# Binding a mixed surface on a HigA antidote protein

The site on this target, a HigA-family addiction module antidote protein from endosymbiont GvMRE of Glomus versiforme, sets oily side chains beside amides and charges. A binder has to cover the first kind without stranding the others away from water. The candidate is a 91-residue helical minibinder. Every structure and outcome here is a computed prediction, and none comes from an experiment.

Target sequence: MTQAKFPPVHPGKTVWRKFFEPLNLDTEQAANALKIPPYQFQDLVDGKSKIDLEMAYRLGRYFQIEPEMFLNLQQRYDFEVWKDRQESVVKRQVKPRSEIGKRQIQP

Starting binder: LDEKFEALLVVLKKILKFIKAKAKKRKGPKKKKYENFIDQFENAYDYVKRILEERKNGKGDDPDPDDDKEQYTILKTAIELIGEQAAQEDD

Structure prediction before any mutation:
Amino acid sequence: MTQAKFPPVHPGKTVWRKFFEPLNLDTEQAANALKIPPYQFQDLVDGKSKIDLEMAYRLGRYFQIEPEMFLNLQQRYDFEVWKDRQESVVKRQVKPRSEIGKRQIQP
Amino acid sequence: LDEKFEALLVVLKKILKFIKAKAKKRKGPKKKKYENFIDQFENAYDYVKRILEERKNGKGDDPDPDDDKEQYTILKTAIELIGEQAAQEDD
Repeated sequence: MTQAKFPPVHPGKTVWRKFFEPLNLDTEQAANALKIPPYQFQDLVDGKSKIDLEMAYRLGRYFQIEPEMFLNLQQRYDFEVWKDRQESVVKRQVKPRSEIGKRQIQP
Repeated sequence: LDEKFEALLVVLKKILKFIKAKAKKRKGPKKKKYENFIDQFENAYDYVKRILEERKNGKGDDPDPDDDKEQYTILKTAIELIGEQAAQEDD
């Protein structure tokens, strides 16, 4: 927990605030646009579900943006959450392979 | 609004030059990630360019000013988010 002053923003909230709110779409209209049930979209906005491959494709299709952009939002969130909980443990357990150290032995 | 789309092309051109140079210095999975970002920016560039060409030629349906504003908002937001994601790969 070296850098986070605030918790990471869930990608569902990013999609809501950055894409649907500026278009004046409410959550039911957004769900209709994505052809999903309203509760499924609301779960995403509330951070109760993730942007999986299907959701990323639906968002990308609707907005005409590469699905990878939306998958990257989820991947970064997952990484930051994991990092806040586990980074120090893994750093203690696993040492880097020392290829640079071997090269320094032969200047 | 056309002025705003032109500004997006200028920004995208600068971003593409910068990230292509970074991709040449990388190998393996990191290089592939930069190449994926390059593809996303090139697709955005081509899309903006097509919008401007269609408006210049007067082809297609009569433009709705609200549709143009929505297109700009979506594209600007996407370009900004992709740029943030690309910057995070420098960590």

Each trial modifies the running best, initially the starting binder. Residues belong to the binder unless identified as the target's.

## Helix 3 and its surroundings

Q: Gln85, on helix 3, hydrogen-bonds to the backbone of target Met69 and to target Asn72, which it also lies against. How should Q85L be ranked against the running best?

A: Far below it in predicted binding, with no reliable bound arrangement. Leucine's side chain cannot form hydrogen bonds, so losing the amide probably removes an anchor.

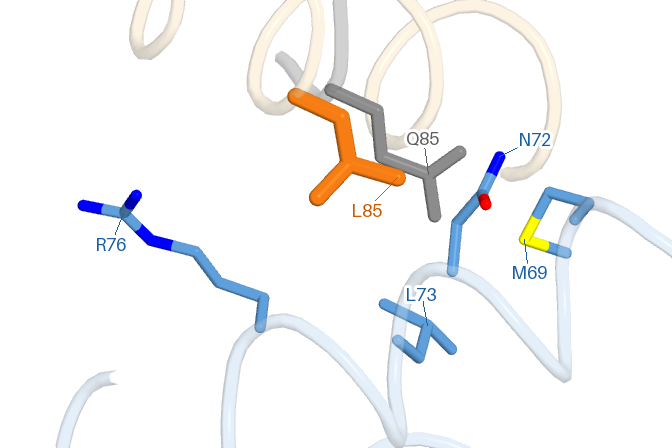
Q85L beside target Met69, Asn72, Leu73 and Arg76, with the old side chain gray, the new one orange and target residues blue. Throughout, dashed lines are the polar contacts of just the one model drawn; a bond that most other predictions lack is treated as absent in the text.

Q: Lys33, on helix 2, has no steady contact with the target. What happens to binding with K33Y?

A: It is predicted to get much weaker, and the binder's placement becomes uncertain. The contacts do not explain this.

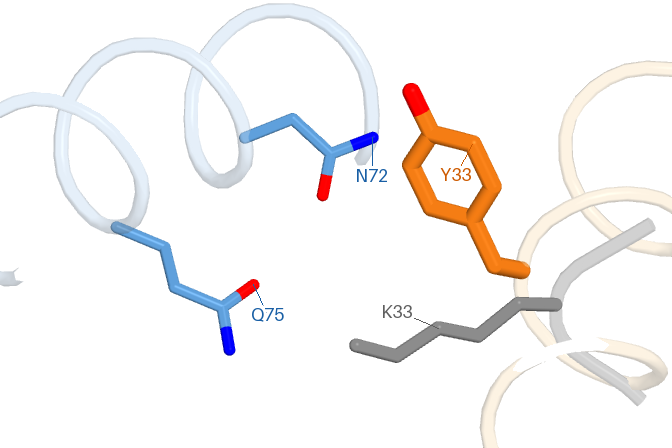
K33Y, overlaid on the earlier pose, near target Asn72 and Gln75.

Q: On helix 3, Thr77 rests on target Lys18 and Phe19, and Gln88 on target Arg76. Where does T77W with Q88Y land relative to the running best?

A: Far below it, with no dependable modelled complex. Tryptophan may be too large for threonine's space, though the two replacements cannot be separated.

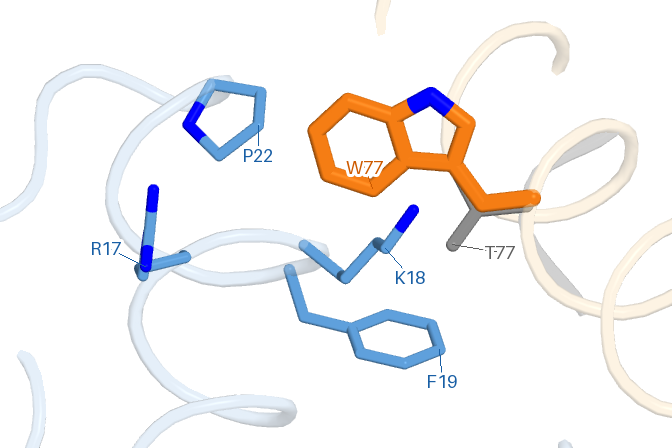
T77W, overlaid on the earlier pose, near target Lys18, Phe19 and Pro22.

Q: Gln40 on helix 2 touches target Glu66, Ile82 on helix 3 touches target Met69, and terminal Asp91 has no steady partner. Are Q40D, I82N and D91G together likely to strengthen binding?

A: No, they are predicted to weaken it greatly, leaving no clear fit. Placing an acid beside target Glu66 and a polar amide against methionine could each contribute.

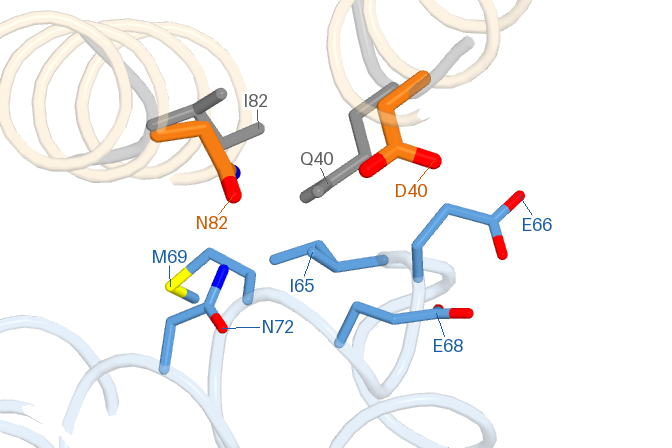
Q40D and I82N, overlaid on the earlier pose, near target Glu66 and Met69.

Q: Q40G removes the side chain touching target Glu66, and Q85Y replaces the amide bonded to target Met69 and Asn72. Is this pair likely to strengthen binding?

A: No, expected binding falls sharply, and the docking is unresolved. Tyrosine probably cannot reproduce glutamine's hydrogen bonds, and glycine may also loosen helix 2.

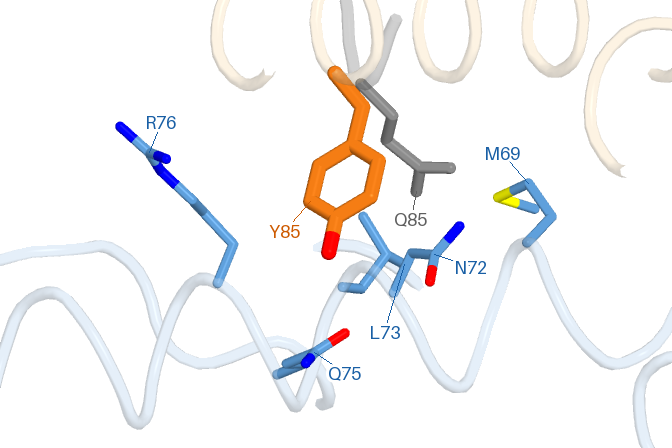
Q85Y, overlaid on the earlier pose, near target Met69, Asn72 and Arg76.

Q: Asp39 on helix 2 has no steady partner, Leu81 on helix 3 lies on target Phe19 and Met69, and Gln88 meets target Arg76. Might D39K, L81I and Q88F be expected to give poorer binding?

A: No; the variant is predicted to bind better and becomes the running best. Lys39 grazes target Glu66, while Ile81 and Phe88 keep their predecessors' partners. A positive charge near glutamate, a reshaped hydrophobic contact and a ring against arginine are all plausible gains, but none is isolated.

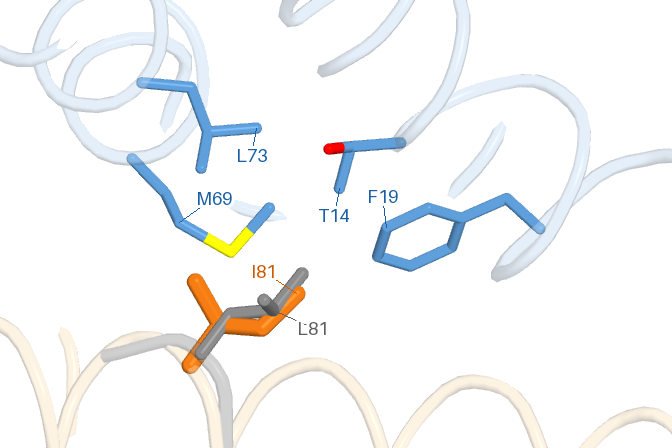
L81I beside target Thr14, Phe19, Met69 and Leu73.

Q: Gln40 touches target Glu66, Ala78 on helix 3 sits against target Ile65, and Gln85 bonds to target Met69 and Asn72. How should the variant with Q40R, A78W and Q85S be ranked?

A: Far below the running best, with no trustworthy computed placement. Tryptophan may wedge the proteins apart, and serine may be too short to reach glutamine's partners.

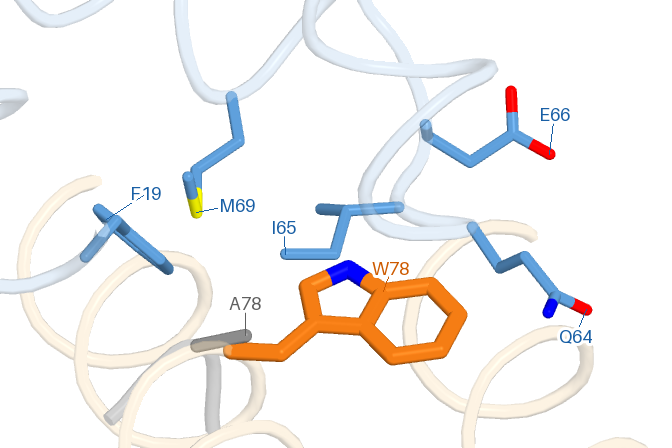
A78W, overlaid on the earlier pose, near target Phe19, Ile65 and Met69.

Q: Glu84, on helix 3, makes no lasting target contact. What happens to binding with E84D?

A: Predicted binding is roughly unchanged, and the running best keeps Glu84. Asp84 also lacks a partner, although Lys39 now rests on target Glu66. Shortening an unengaged acid seems to matter little.

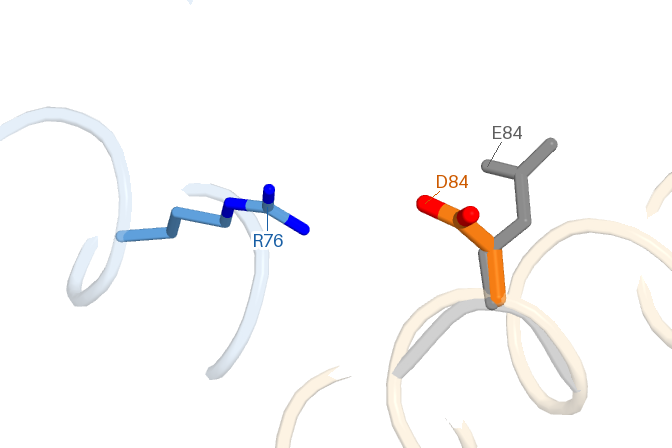
E84D near target Arg76.

Q: Ile81 lies against target Phe19 and Met69. Where does I81V land relative to the running best?

A: Far below it in the prediction, with no settled complex. Leucine and isoleucine both support an interface here, so valine, one carbon smaller, probably fills the space too poorly.

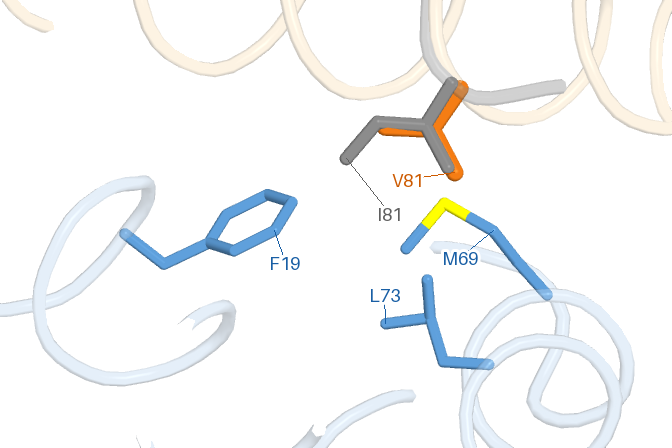
I81V, overlaid on the earlier pose, near target Phe19, Met69 and Leu73.

Q: Glu70, early in helix 3, touches target Leu23, Gln85 bonds to target Met69 and Asn72, and Asp91 has no steady partner. Is the variant with E70M, Q85S and D91I predicted to be an improvement?

A: No, a large step backward, with its position on the target unclear. Losing Gln85 is the likeliest cause, since every variant lacking it fares badly, but the other replacements may contribute.

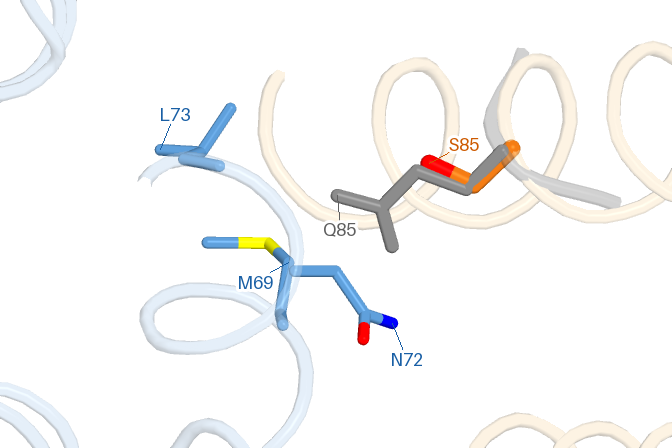
Q85S, overlaid on the earlier pose, near target Met69, Asn72 and Leu73.

## Around target Phe63, Ile65 and Glu66

Q: Gln40 touches target Glu66, while on helix 3 Thr73 brushes target Pro22 and Ile74 now lies on target Leu23 and Phe63. Are Q40M, T73L and I74V likely to strengthen binding?

A: No, modelled binding is much weaker. Met40 spreads over target Glu66, Glu68 and Met69, Val74 keeps isoleucine's partners, and Glu84 gains a salt bridge to target Arg76. However, Leu73 has no steady contact, and Gln85 loses its hydrogen bond to target Asn72. That loss and the smaller valine may outweigh the additions.

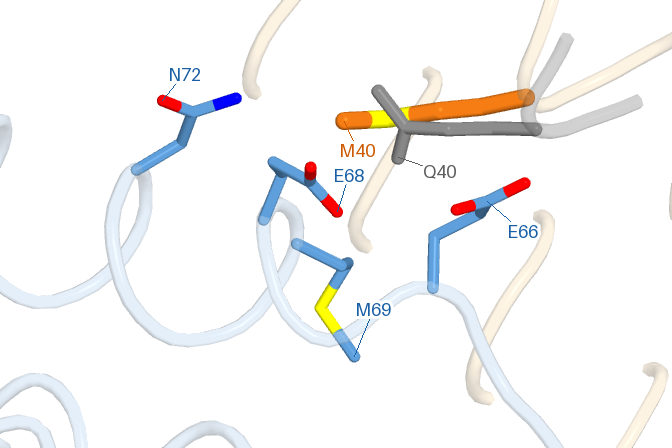
Q40M beside target Glu66, Glu68, Met69 and Asn72.

Q: I74L changes only the branching of the side chain touching target Leu23 and Phe63. Might it be expected to bind more poorly?

A: Yes, poorer binding is expected. Leu74 keeps target Leu23 but trades target Phe63 for Phe19, suggesting that shape matters here as well as oiliness.

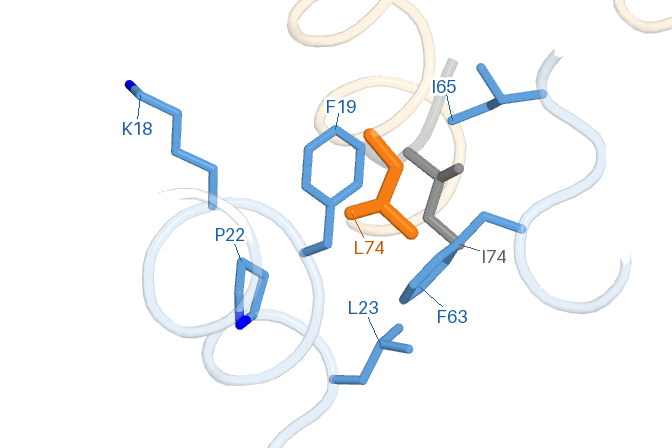
I74L among target Phe19, Leu23, Phe63 and Ile65.

Q: Asn43 on helix 2 touches and hydrogen-bonds to target Glu66, Ile82 meets target Met69, and Asp91 is unengaged. How should the variant with N43T, I82E and D91E be ranked?

A: Far below the running best, with no convincing predicted fit. Burying a charge against methionine is probably costly, and threonine may miss asparagine's hydrogen bond.

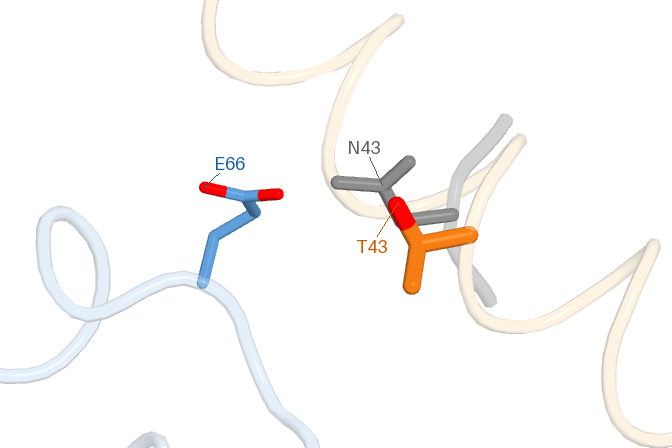
N43T, overlaid on the earlier pose, near target Glu66.

Q: Arg50 on helix 2 just reaches target Gln64, and Ile74 covers target Leu23 and Phe63. What happens to binding with R50E and I74E?

A: It is computed to get far weaker, and no reliable complex emerges. Glutamate at 74 would have to shed water against a nonpolar patch, a likely penalty, though the charge reversal at 50 may also matter.

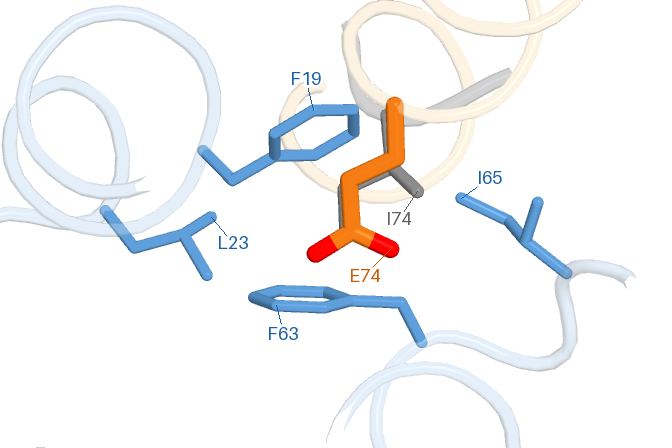
I74E, overlaid on the earlier pose, near target Phe19, Leu23, Phe63 and Ile65.

Q: Phe37 on helix 2 skims target Asn72, Gln40 touches target Glu66, and Phe88 lies on target Arg76. Where does the variant with F37M, Q40M and F88W land?

A: Far below the running best in predicted binding, with its docking in doubt. Both Met40 variants fare badly, but neither isolates it, and changing either aromatic residue could disturb packing.

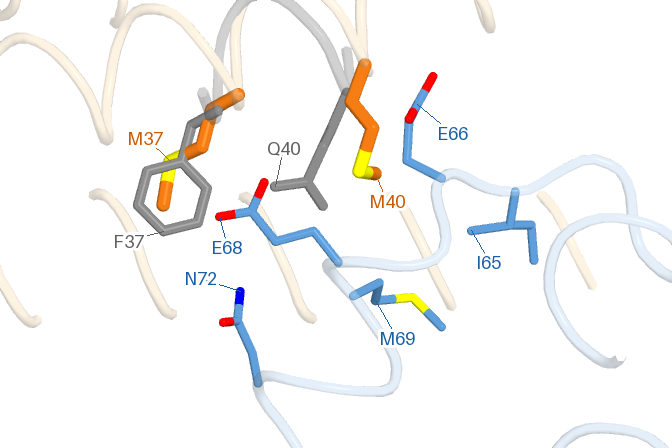
Q40M and F37M, overlaid on the earlier pose, near target Glu66, Met69 and Asn72.

Q: Ala78 sets its methyl group against target Ile65. Is A78T predicted to improve on the running best?

A: No, it is a large step backward. The modelled binder sits differently, with Thr78 only brushing target Thr14, Lys18 and Leu73. The original fit seems unable to accommodate a larger, partly polar side chain.

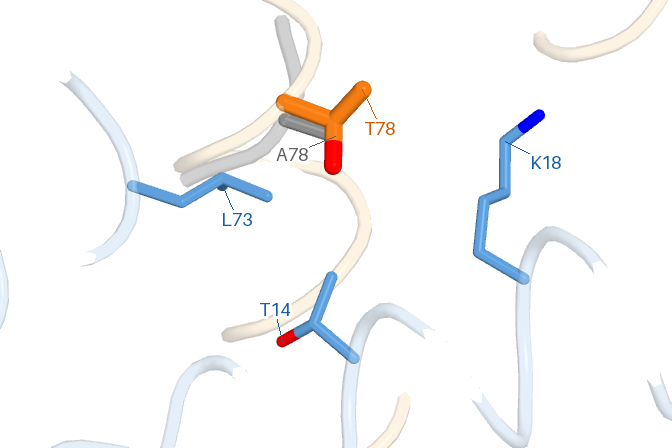
A78T, with the old binder overlaid on the new pose, near target Thr14, Lys18 and Leu73.

## The edges at target Leu23 and Gln64

Q: Asn36 on helix 2 touches target Glu68, Gly58 lies in a loop without steady target contact, and Thr73 brushes target Pro22. Are N36S, G58Q and T73I likely to strengthen binding?

A: Yes, the prediction improves, making this the running best. Ile73 settles on target Leu23, Ser36 only grazes target Glu68, and Gln58 stays unengaged. Ile74 adds contact with target Ile65, while Asn43 no longer packs against target Glu66. Wider hydrophobic coverage may explain the gain, though T73I is not tested alone and leucine there makes no steady contact.

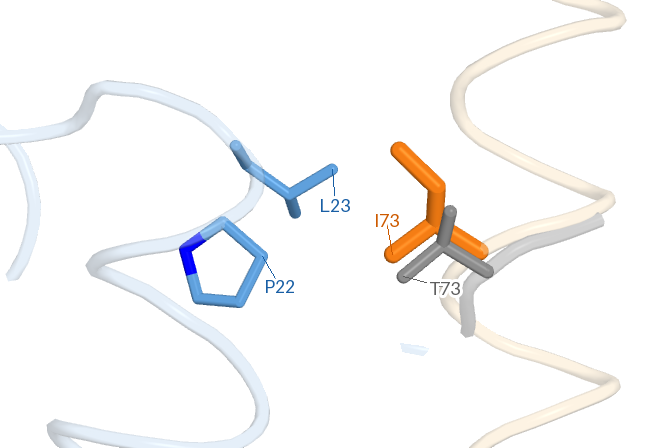
T73I beside target Pro22 and Leu23.

Q: Tyr47, on helix 2, lies against target Gln64 and hydrogen-bonds to it. Might Y47N be expected to bind more poorly?

A: No; better binding is predicted, and it is carried forward. Asn47 hydrogen-bonds to the backbone of target Gln64, and Asn43 moves its bond from target Glu66 to that backbone too. Lys39 now lies against target Glu66 and forms a salt bridge. The shorter side chain may let helix 2 seat more favorably.

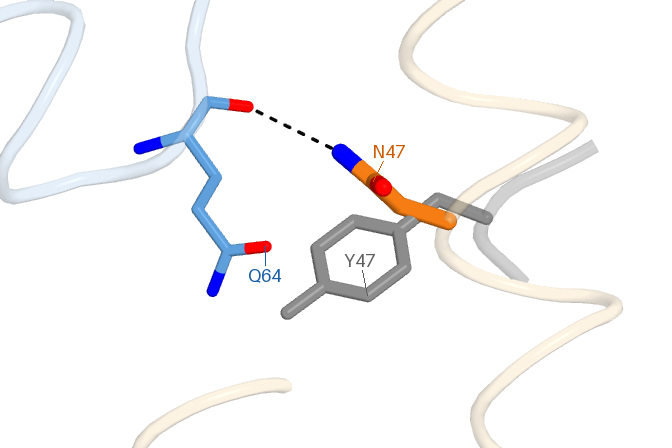
Y47N beside target Gln64.

Q: Asn43 now bonds to the backbone of target Gln64 and touches target Glu66, while Glu70 meets target Leu23. How should N43L with E70D be ranked against the running best?

A: Above it in predicted binding, so both are kept. Leu43 rests on target Ile65 and Glu66, and Asp70 still touches target Leu23. Nonpolar packing may more than repay the lost hydrogen bond, though E70D could share the credit.

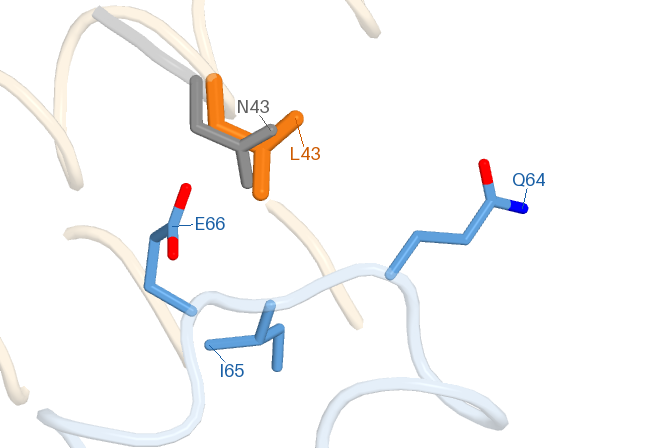
N43L beside target Gln64, Ile65 and Glu66.

## The whole interface

The overall best carries N36S, D39K, N43L, Y47N, G58Q, E70D, T73I, L81I and Q88F. It is predicted to bind far better than the starting binder, through a confidently modelled interface.

Final binder: LDEKFEALLVVLKKILKFIKAKAKKRKGPKKKKYESFIKQFELAYDNVKRILEERKNQKGDDPDPDDDKDQYIILKTAIEIIGEQAAFEDD

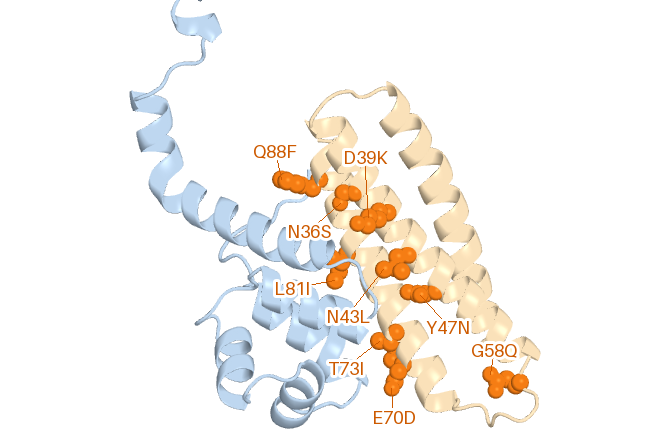
The final complex, with the target pale blue, the binder pale orange and side chains that differ from the start as orange spheres.

On helix 3, the predictions favor closely fitted nonpolar side chains: Ile74 on target Leu23 and Phe63, small Ala78 on target Ile65, and Ile81 on target Phe19 and Met69. They also favor the Gln85 amide, bonded to target Asn72 and the backbone of target Met69. Single replacements support those four choices. Ile73, Thr77, Ile82 and Phe88 extend the contact, but are tested only in combinations.

On helix 2, the predictions favor a short amide at 47 for the backbone of target Gln64. With less certainty, they favor Lys39 and Gln40 beside target Glu66, and Leu43 against target Ile65. They argue against enlarging 78, shrinking 81, reshaping 74 or losing the amide at 85, and probably against bulk at 77 or polar groups at 74 and 82. They also caution that a position without steady target contact, such as Lys33, is not necessarily free to change.